The target is a putative signaling protein from unclassified Clostridia, and the binder is a nanobody.

Target sequence: MGLLSNLERGLENYIEGIFKNRAKASKKKRSPKKESDFQIPKLVVIAGPHRGETFFLKEGETFIGRIEGAPQEHYIILKDNSVSRRHAKVQFSGGKVSIHDLGSTNGVYINGHRIKSKILEPKDIISLGRTVLIFEVE

Parent sequence of the nanobody, with residues numbered sequentially along the chain: EVQLVESGGGLVQAGGSLRLSCAASGSTSSDNYRRWYRQAPGKQRELVASITSSGSTRYVDSVKGRFTISRDNAENTLYLQMNSLKPEDTAVYYCWDVDYNYNSKAYWGQGTQVTVSS

A model of the two together, with the target as the first chain:
Amino acid sequence: MGLLSNLERGLENYIEGIFKNRAKASKKKRSPKKESDFQIPKLVVIAGPHRGETFFLKEGETFIGRIEGAPQEHYIILKDNSVSRRHAKVQFSGGKVSIHDLGSTNGVYINGHRIKSKILEPKDIISLGRTVLIFEVE
Amino acid sequence: EVQLVESGGGLVQAGGSLRLSCAASGSTSSDNYRRWYRQAPGKQRELVASITSSGSTRYVDSVKGRFTISRDNAENTLYLQMNSLKPEDTAVYYCWDVDYNYNSKAYWGQGTQVTVSS
């Protein structure tokens, strides 16, 4: 077992622990009343080259990848070689946020599970290559 | 890149009024959320008021009925009208915005001091 294998296992164990806690402690959240109109969903980076950065999501589509998007697109650039050029898309509409894999090489993982598409819930852990983010609202 | 510059702070007696302004440059979007925060000495920065792109407003309970947030999209300016000021309103007030046009990061102004004497 190499050092990289141990680090990857450590991240997987960390993610698995968070997932179990979320599955056990996190009940199905009731829709916030009128407060959701003022909540701003965000992605907080907890691992990878952008660790510590926070990205706020706008109504509509936001693209996530290693390169910038077209002039009219909203996008988040992750300078991480394990992230595809156009890795994922986030859709924020009607108080709900969903993430969609755009055919990425390394996939999109939510709470340790590979997905094509998922509606995000607060505290969901998102892995895009070696970049790991938490979905939150404020 | 967004730059935010607050003005209008100062010293005022309890019961008085102040109007804060936040001029934004580099932002061209009218569909962003804008907020005022404040930070009193030794305390965490707290949300004071929010305004959505459509003009809907929200306030922390301690300022409801006394403070009014507003925005002028044509002048790219955010306002906070503060009436019936109390000593506990003493803080540095910060304008907050998000630049959705590039990398969705938040920006803070440098802050403007508001001091309310009894």

Every structure and every change in binding described here is a computed prediction, and none has been measured.

Y100 sits in CDR3 of the nanobody. What does the mutation Y100P, which swaps an aromatic ring for a small, rigid one, do to binding? The mutant is less likely to bind, by the model, so the parent sequence stays as it is. Y100 packs against F56, L57 and K58 of the target, and its backbone hydrogen-bonds to target H74. P100 keeps only F56 and K58. The binder also shifts, losing the backbone pairing of S104 with target F56 and the salt bridge from K105 to target E53. Proline has no backbone NH to offer and a smaller surface, which probably contributes.

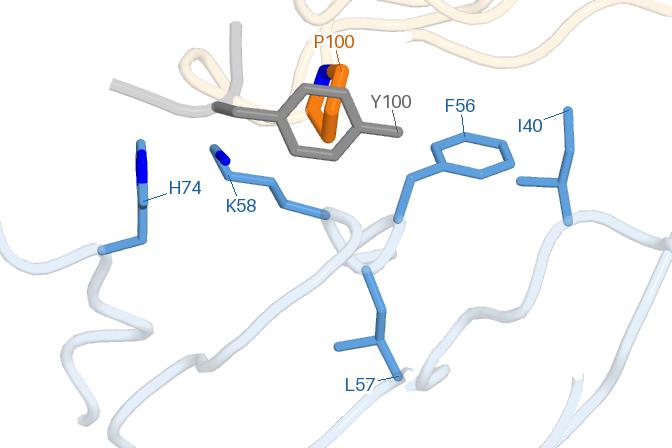
Close-up of Y100P, with the old side chain in gray, the new one in orange and target residues I40, F56, L57, K58 and H74 in blue. Each close-up shows one of several predicted models, with close polar atoms joined by dashes; the discussion ignores those that don't recur across predictions.

At the same position, how does Y100N fare, with a small polar amide in place of the ring? Predicted affinity decreases sharply, and the parent sequence is kept. The model finds no reliable placement for the mutant, so its new contacts can't be read. What is at stake is the tyrosine's packing on target F56, L57 and K58. Asparagine is smaller and has no aromatic face, so it likely covers those residues poorly.

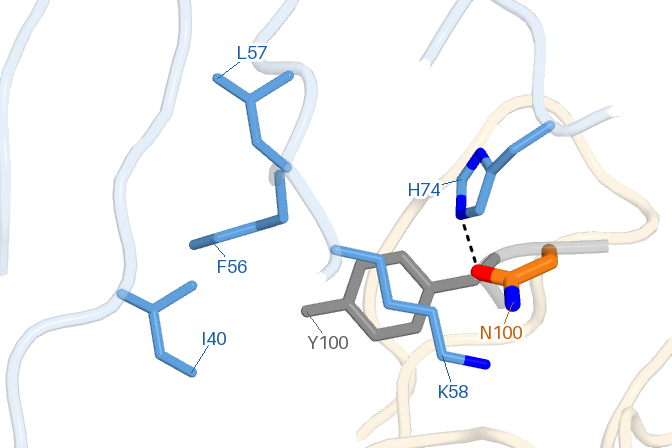
Close-up of Y100N, with target residues I40, F56, L57, K58 and H74.

N103 lies further along CDR3. What follows from N103I, polar to greasy? Computed binding goes down by a large margin, and the parent sequence remains unchanged. The side chain of N103 hydrogen-bonds to the backbone of target I77. Isoleucine's side chain cannot form a hydrogen bond, so losing that link is a plausible reason. The model gives no dependable pose for the mutant, so the loss is inferred rather than seen.

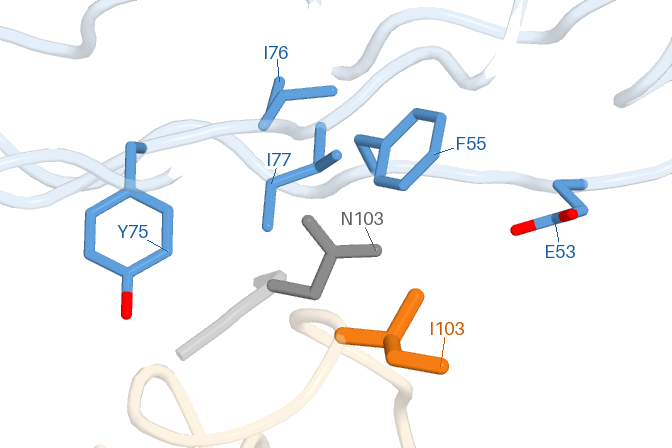
Close-up of N103I, with target residues E53, F55, Y75, I76 and I77.

Now two mutations come together: Y33L in CDR1, which removes an aromatic ring, and S104R in CDR3, which puts a long charged side chain where a small one was. Is the double mutant a better binder? It is predicted to bind far more weakly, and neither mutation is carried forward. Y33 packs on target F38 and I40. S104 packs on F55 and hydrogen-bonds to F56 through both its backbone and its side chain. A bulky arginine may not fit so close to the target's strand, but the pair can't be separated, and the mutant's pose is unreliable.

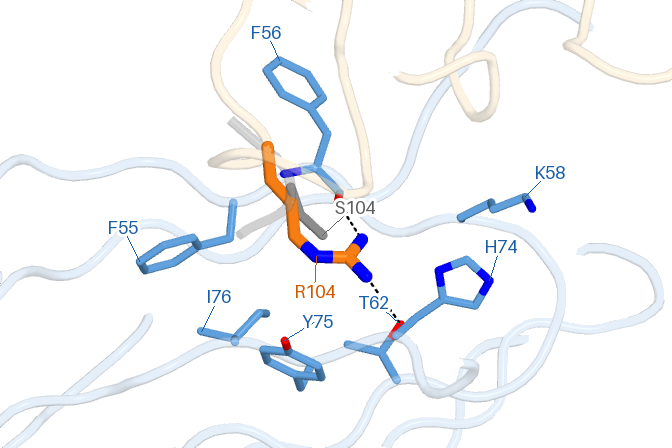
Close-up of S104R, with target residues F55, F56, K58, T62, H74, Y75 and I76.

Back at position 100, Y100T keeps a hydroxyl but drops the ring. Is the hydroxyl enough? By the model it is not: the mutant is less likely to bind, and the parent sequence holds. No trustworthy pose emerges, so the fate of the contacts with target F56, L57, K58 and H74 is unknown. Threonine's small side chain probably cannot replace the broad packing of tyrosine.

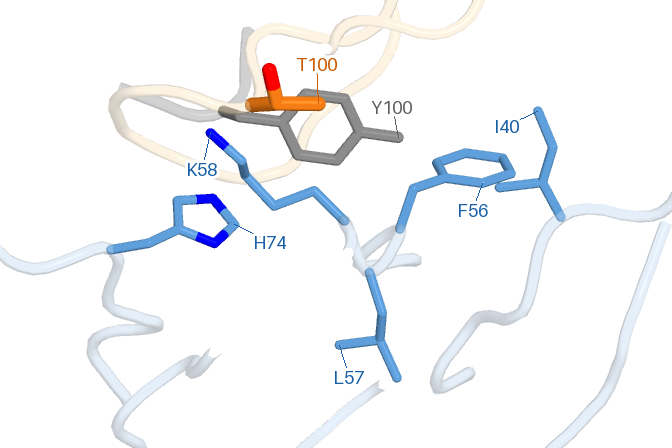
Close-up of Y100T, with target residues I40, F56, L57, K58 and H74.

Y102 is another CDR3 tyrosine. What does Y102R do, trading the ring for a positive charge? The mutant is more likely to bind, by the model, and R102 becomes part of the parent sequence. Y102 makes only a glancing contact with target Y75, and R102 makes no lasting contact at all, so little is given up. The binder settles into a somewhat different pose, but the contacts don't explain the gain.

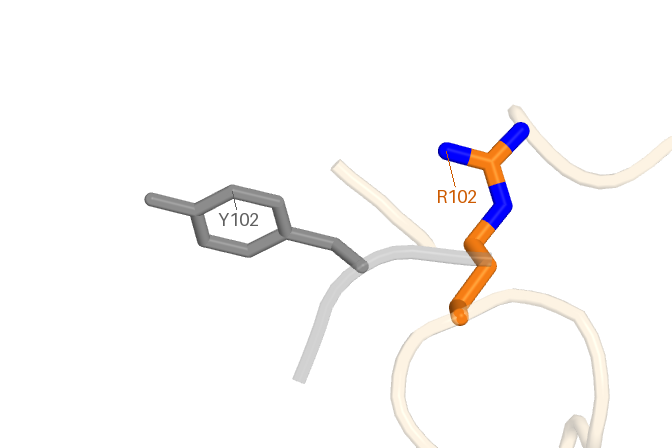
Close-up of Y102R, with the old binder laid onto the new pose and no target residue close enough to be drawn.

Two charged residues change next: D31S in CDR1 and K105N in CDR3. Both replacements are neutral. Does the double mutant gain or lose? Predicted binding is weaker, and both mutations are dropped. D31 forms a salt bridge with target K58 and a hydrogen bond with H74, while K105 forms a salt bridge with E53 and packs on F55. S31 holds nothing steadily, and N105 manages only a hydrogen bond to the backbone of T54. The salt bridge from the binder's R58 to target D37 disappears too. Losing paired charges likely hurts, though the share owed to each mutation is unknown.

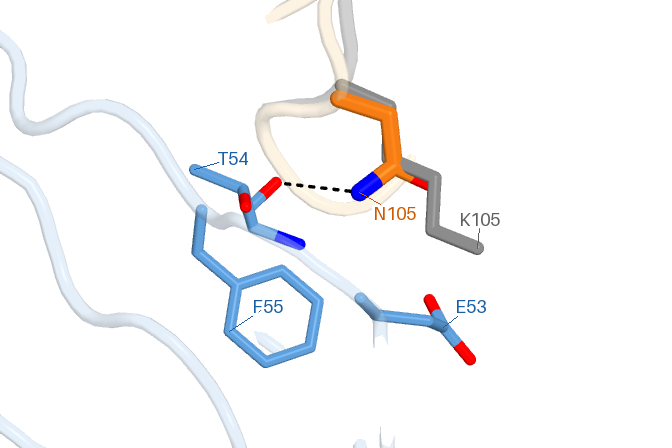
Close-up of K105N, with target residues E53, T54 and F55.

Would a greasy but non-aromatic side chain serve at position 100, as in Y100I? Computed binding falls steeply, and the parent sequence is retained. I100 still packs on target F56 and K58 but loses L57. The pose shifts, and N103 lets go of the backbone of I77. Isoleucine is hydrophobic enough, but it lacks tyrosine's reach and its polar hydroxyl, so hydrophobicity alone does not seem to be sufficient here.

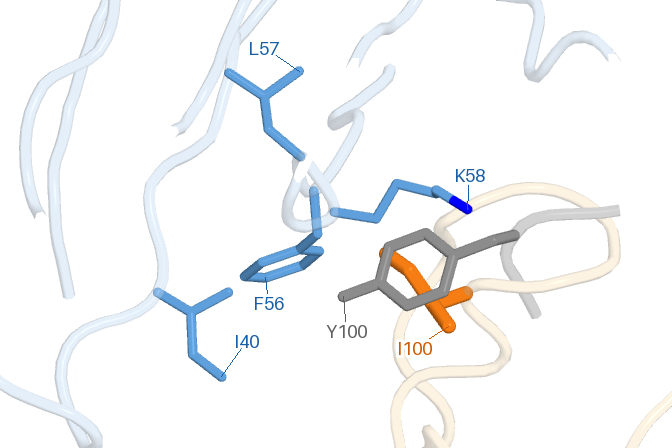
Close-up of Y100I, with target residues I40, F56, L57 and K58.

Another pair: Y33Q in CDR1 turns an aromatic residue into a polar one, and N101G in CDR3 removes a side chain altogether. How does this mutant compare? It is predicted to improve binding, and both mutations join the parent sequence. Oddly, the direct contacts thin out: Y33 packs on target I40 where Q33 only grazes it, and N101's slight touch on H74 vanishes with G101. The pose moves as well. These contacts don't account for the improvement, and the two mutations can't be credited separately.

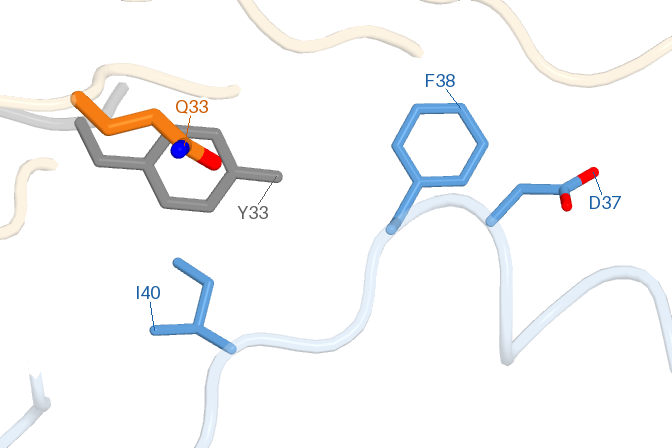
Close-up of Y33Q, with target residues D37, F38 and I40.

R34 sits beside Q33 in CDR1. What does R34Q do, replacing a positive charge with a neutral amide? The mutant is more likely to bind, by the model, and Q34 is carried forward. Neither R34 nor Q34 touches the target steadily, so any effect must be indirect. Around it, the binder shifts: N32 now hydrogen-bonds to target K58, and the side chain of Q33 both packs on F38 and hydrogen-bonds to its backbone. In exchange, D31 loses its packing on K58 and its hydrogen bond to H74, and L47 leaves F38. The new polar contacts may outweigh the lost ones.

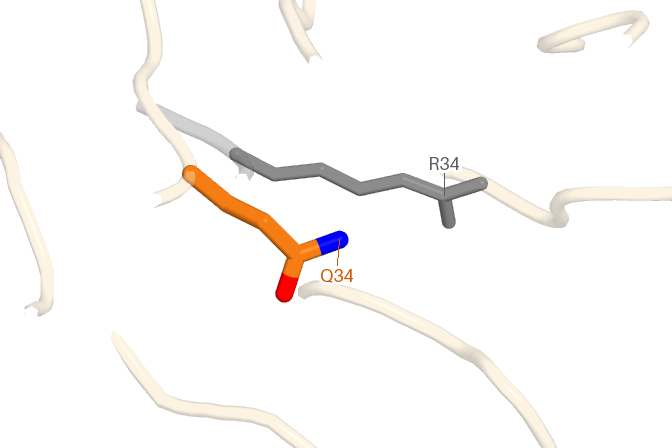
Close-up of R34Q, with no target residue close enough to be drawn.

Y100F is the most conservative change yet at position 100, removing just the hydroxyl. Does it matter? Predicted affinity drops by a wide margin, and the parent sequence keeps its tyrosine. F100 still packs on target F56, L57 and K58, but the packing on H74 and the backbone pairing with Y75 are gone. N32 and Q33 also lose their hydrogen bonds to K58 and F38, although D31 and N103 gain contacts. The ring alone appears not to be enough, and the polar hydroxyl probably helps to hold this arrangement.

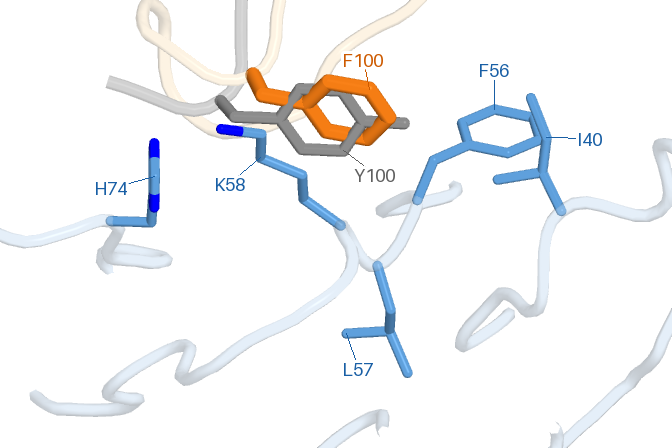
Close-up of Y100F, with target residues I40, F56, L57, K58 and H74.

What if the glycine at 101 goes back to asparagine, as G101N? The mutant is far less likely to bind, by the model, so G101 stays. The backbone of G101 hydrogen-bonds to target Y75. N101 loses that bond and only brushes H74, while the contacts of N32 with K58 and of Q33 with F38 vanish. D31 and L47 pick up contacts in return. Glycine, having no side chain, may let the loop come closer to the target.

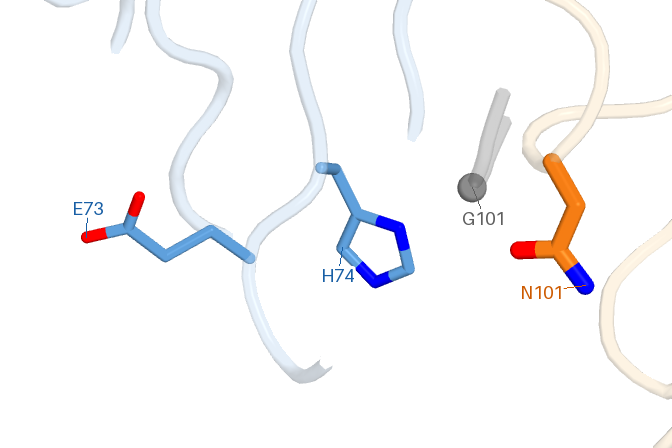
Close-up of G101N, with target residues E73 and H74.

Next, R102T puts a small, neutral, polar residue at 102. Is it an improvement? Computed binding goes down strongly, and R102 is kept. Yet T102 touches the target more than R102 does: it packs on Y75 and I77 and hydrogen-bonds to Y75. Elsewhere the pose shifts, and N32 and Q33 again lose their hold on K58 and F38. The local contacts alone would suggest the opposite result. The lost positive charge may matter, but the contacts don't show how.

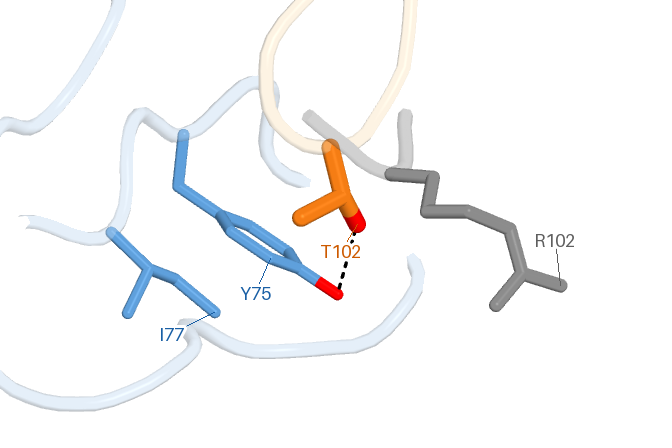
Close-up of R102T, with target residues Y75 and I77.

S56E adds a negative charge in CDR2, and N103F places a large aromatic ring in CDR3. What do they do together? They are predicted to impair binding severely, and the parent sequence is unchanged. S56 merely skims target F38, and E56 loses even that. F103 gains packing on E68 and I77, but N32 and Q33 release K58 and F38. The new acid may be unwelcome near the target's own E35 and D37, though the pair leaves the blame undivided.

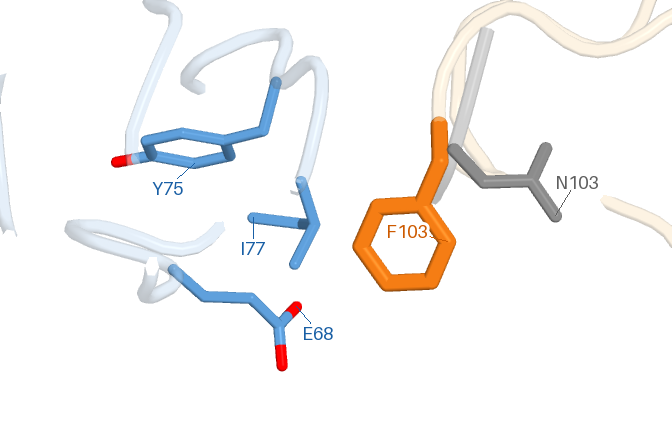
Close-up of N103F, with target residues E68, Y75 and I77.

S29 in CDR1 lies close to a lysine of the target. Does S29D, which introduces an opposite charge, strengthen the complex? Predicted binding is much weaker, and S29 remains. D29 does form a salt bridge with target K58, and R102 gains one with E68. But N32 loses its hydrogen bond to K58, and Y100 loses both its packing on H74 and its backbone pairing with Y75. D31 already supplies a negative charge for K58, so a second one probably adds less than its cost.

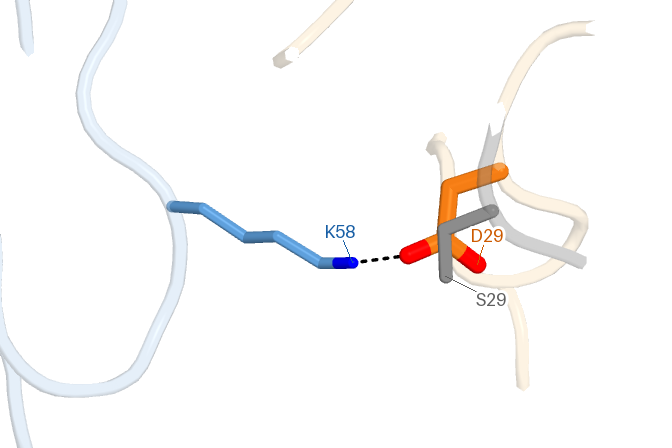
Close-up of S29D, with target residue K58.

R35, also in CDR1, is reversed in charge by R35E. How does the complex respond? The mutant is far less likely to bind, by the model, and the arginine stays. R35 forms a salt bridge with target E138, and its side chain hydrogen-bonds to the backbone of F38. E35 keeps neither, and only grazes F38 and I40. Two negative charges repel, which likely explains much of the loss.

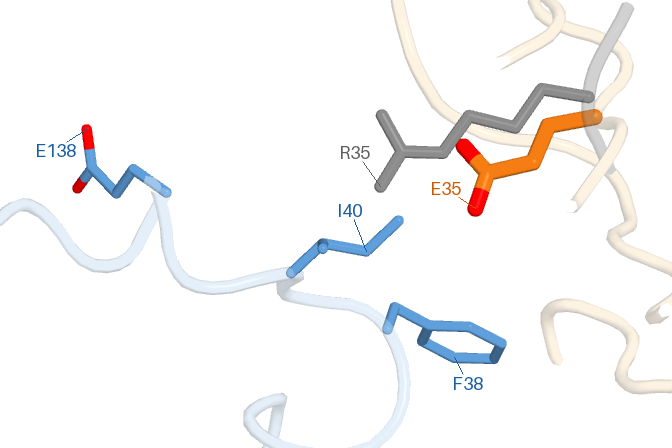
Close-up of R35E, with target residues F38, I40 and E138.

Finally for CDR3, V98I enlarges a hydrophobic side chain slightly, while N103L replaces a polar one with a greasy one. Does the pair help? Predicted affinity decreases greatly, and neither mutation is adopted. V98 packs on target F56, and N103 lightly touches F55 and Y75. The model offers no firm pose for the mutant, so its contacts stay unknown. Losing the polar side chain at 103 is a likely factor, but V98I can't be cleared.

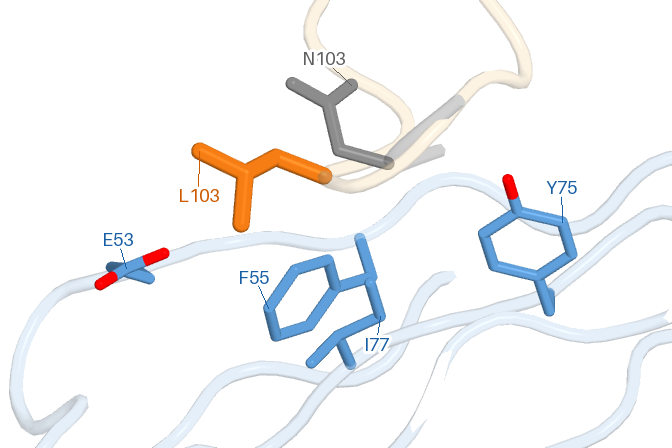
Close-up of N103L, with target residues E53, F55, Y75 and I77.

The best design overall carries Y33Q, R34Q, N101G and Y102R, and its computed binding is far stronger than that of the starting nanobody.

Best sequence: EVQLVESGGGLVQAGGSLRLSCAASGSTSSDNQQRWYRQAPGKQRELVASITSSGSTRYVDSVKGRFTISRDNAENTLYLQMNSLKPEDTAVYYCWDVDYGRNSKAYWGQGTQVTVSS

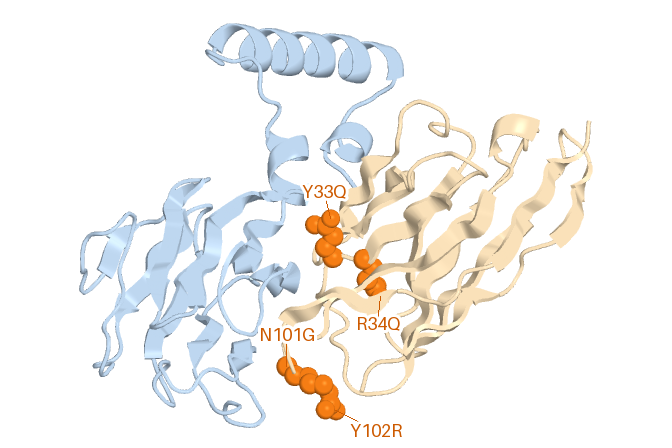
The whole complex, with the target in pale blue, the binder in pale orange and the side chains that differ from the start as orange spheres.

What, then, does this target want from a binder? The predictions favor a tyrosine at 100, where its ring covers target F56, L57 and K58: proline, asparagine, threonine, isoleucine and phenylalanine all do worse, so both ring and hydroxyl seem to count. They favor arginine at 35, facing E138, and acidic D31 and basic K105, facing K58 and E53, although those last two are tested only together. Position 103 favors asparagine: isoleucine alone does far worse, and phenylalanine and leucine do too, each alongside a second mutation.

Glycine suits 101 in the improved background, and arginine suits 102 better than tyrosine or threonine, for reasons the contacts leave open. Glutamine at 34 helps without touching the target. Glutamine at 33 holds F38 in the best design, but its own contribution is never isolated.

W96, V98 and A106 pack on F56, which favors keeping them hydrophobic, though W96 and A106 are never varied. The predictions advise against extra acid at 29 and, less certainly, at 56, and against bulk at 104, tested only as part of a pair. Above all, a new contact is no guarantee of a gain: S29D and R102T both add some, and both are predicted to bind far more weakly.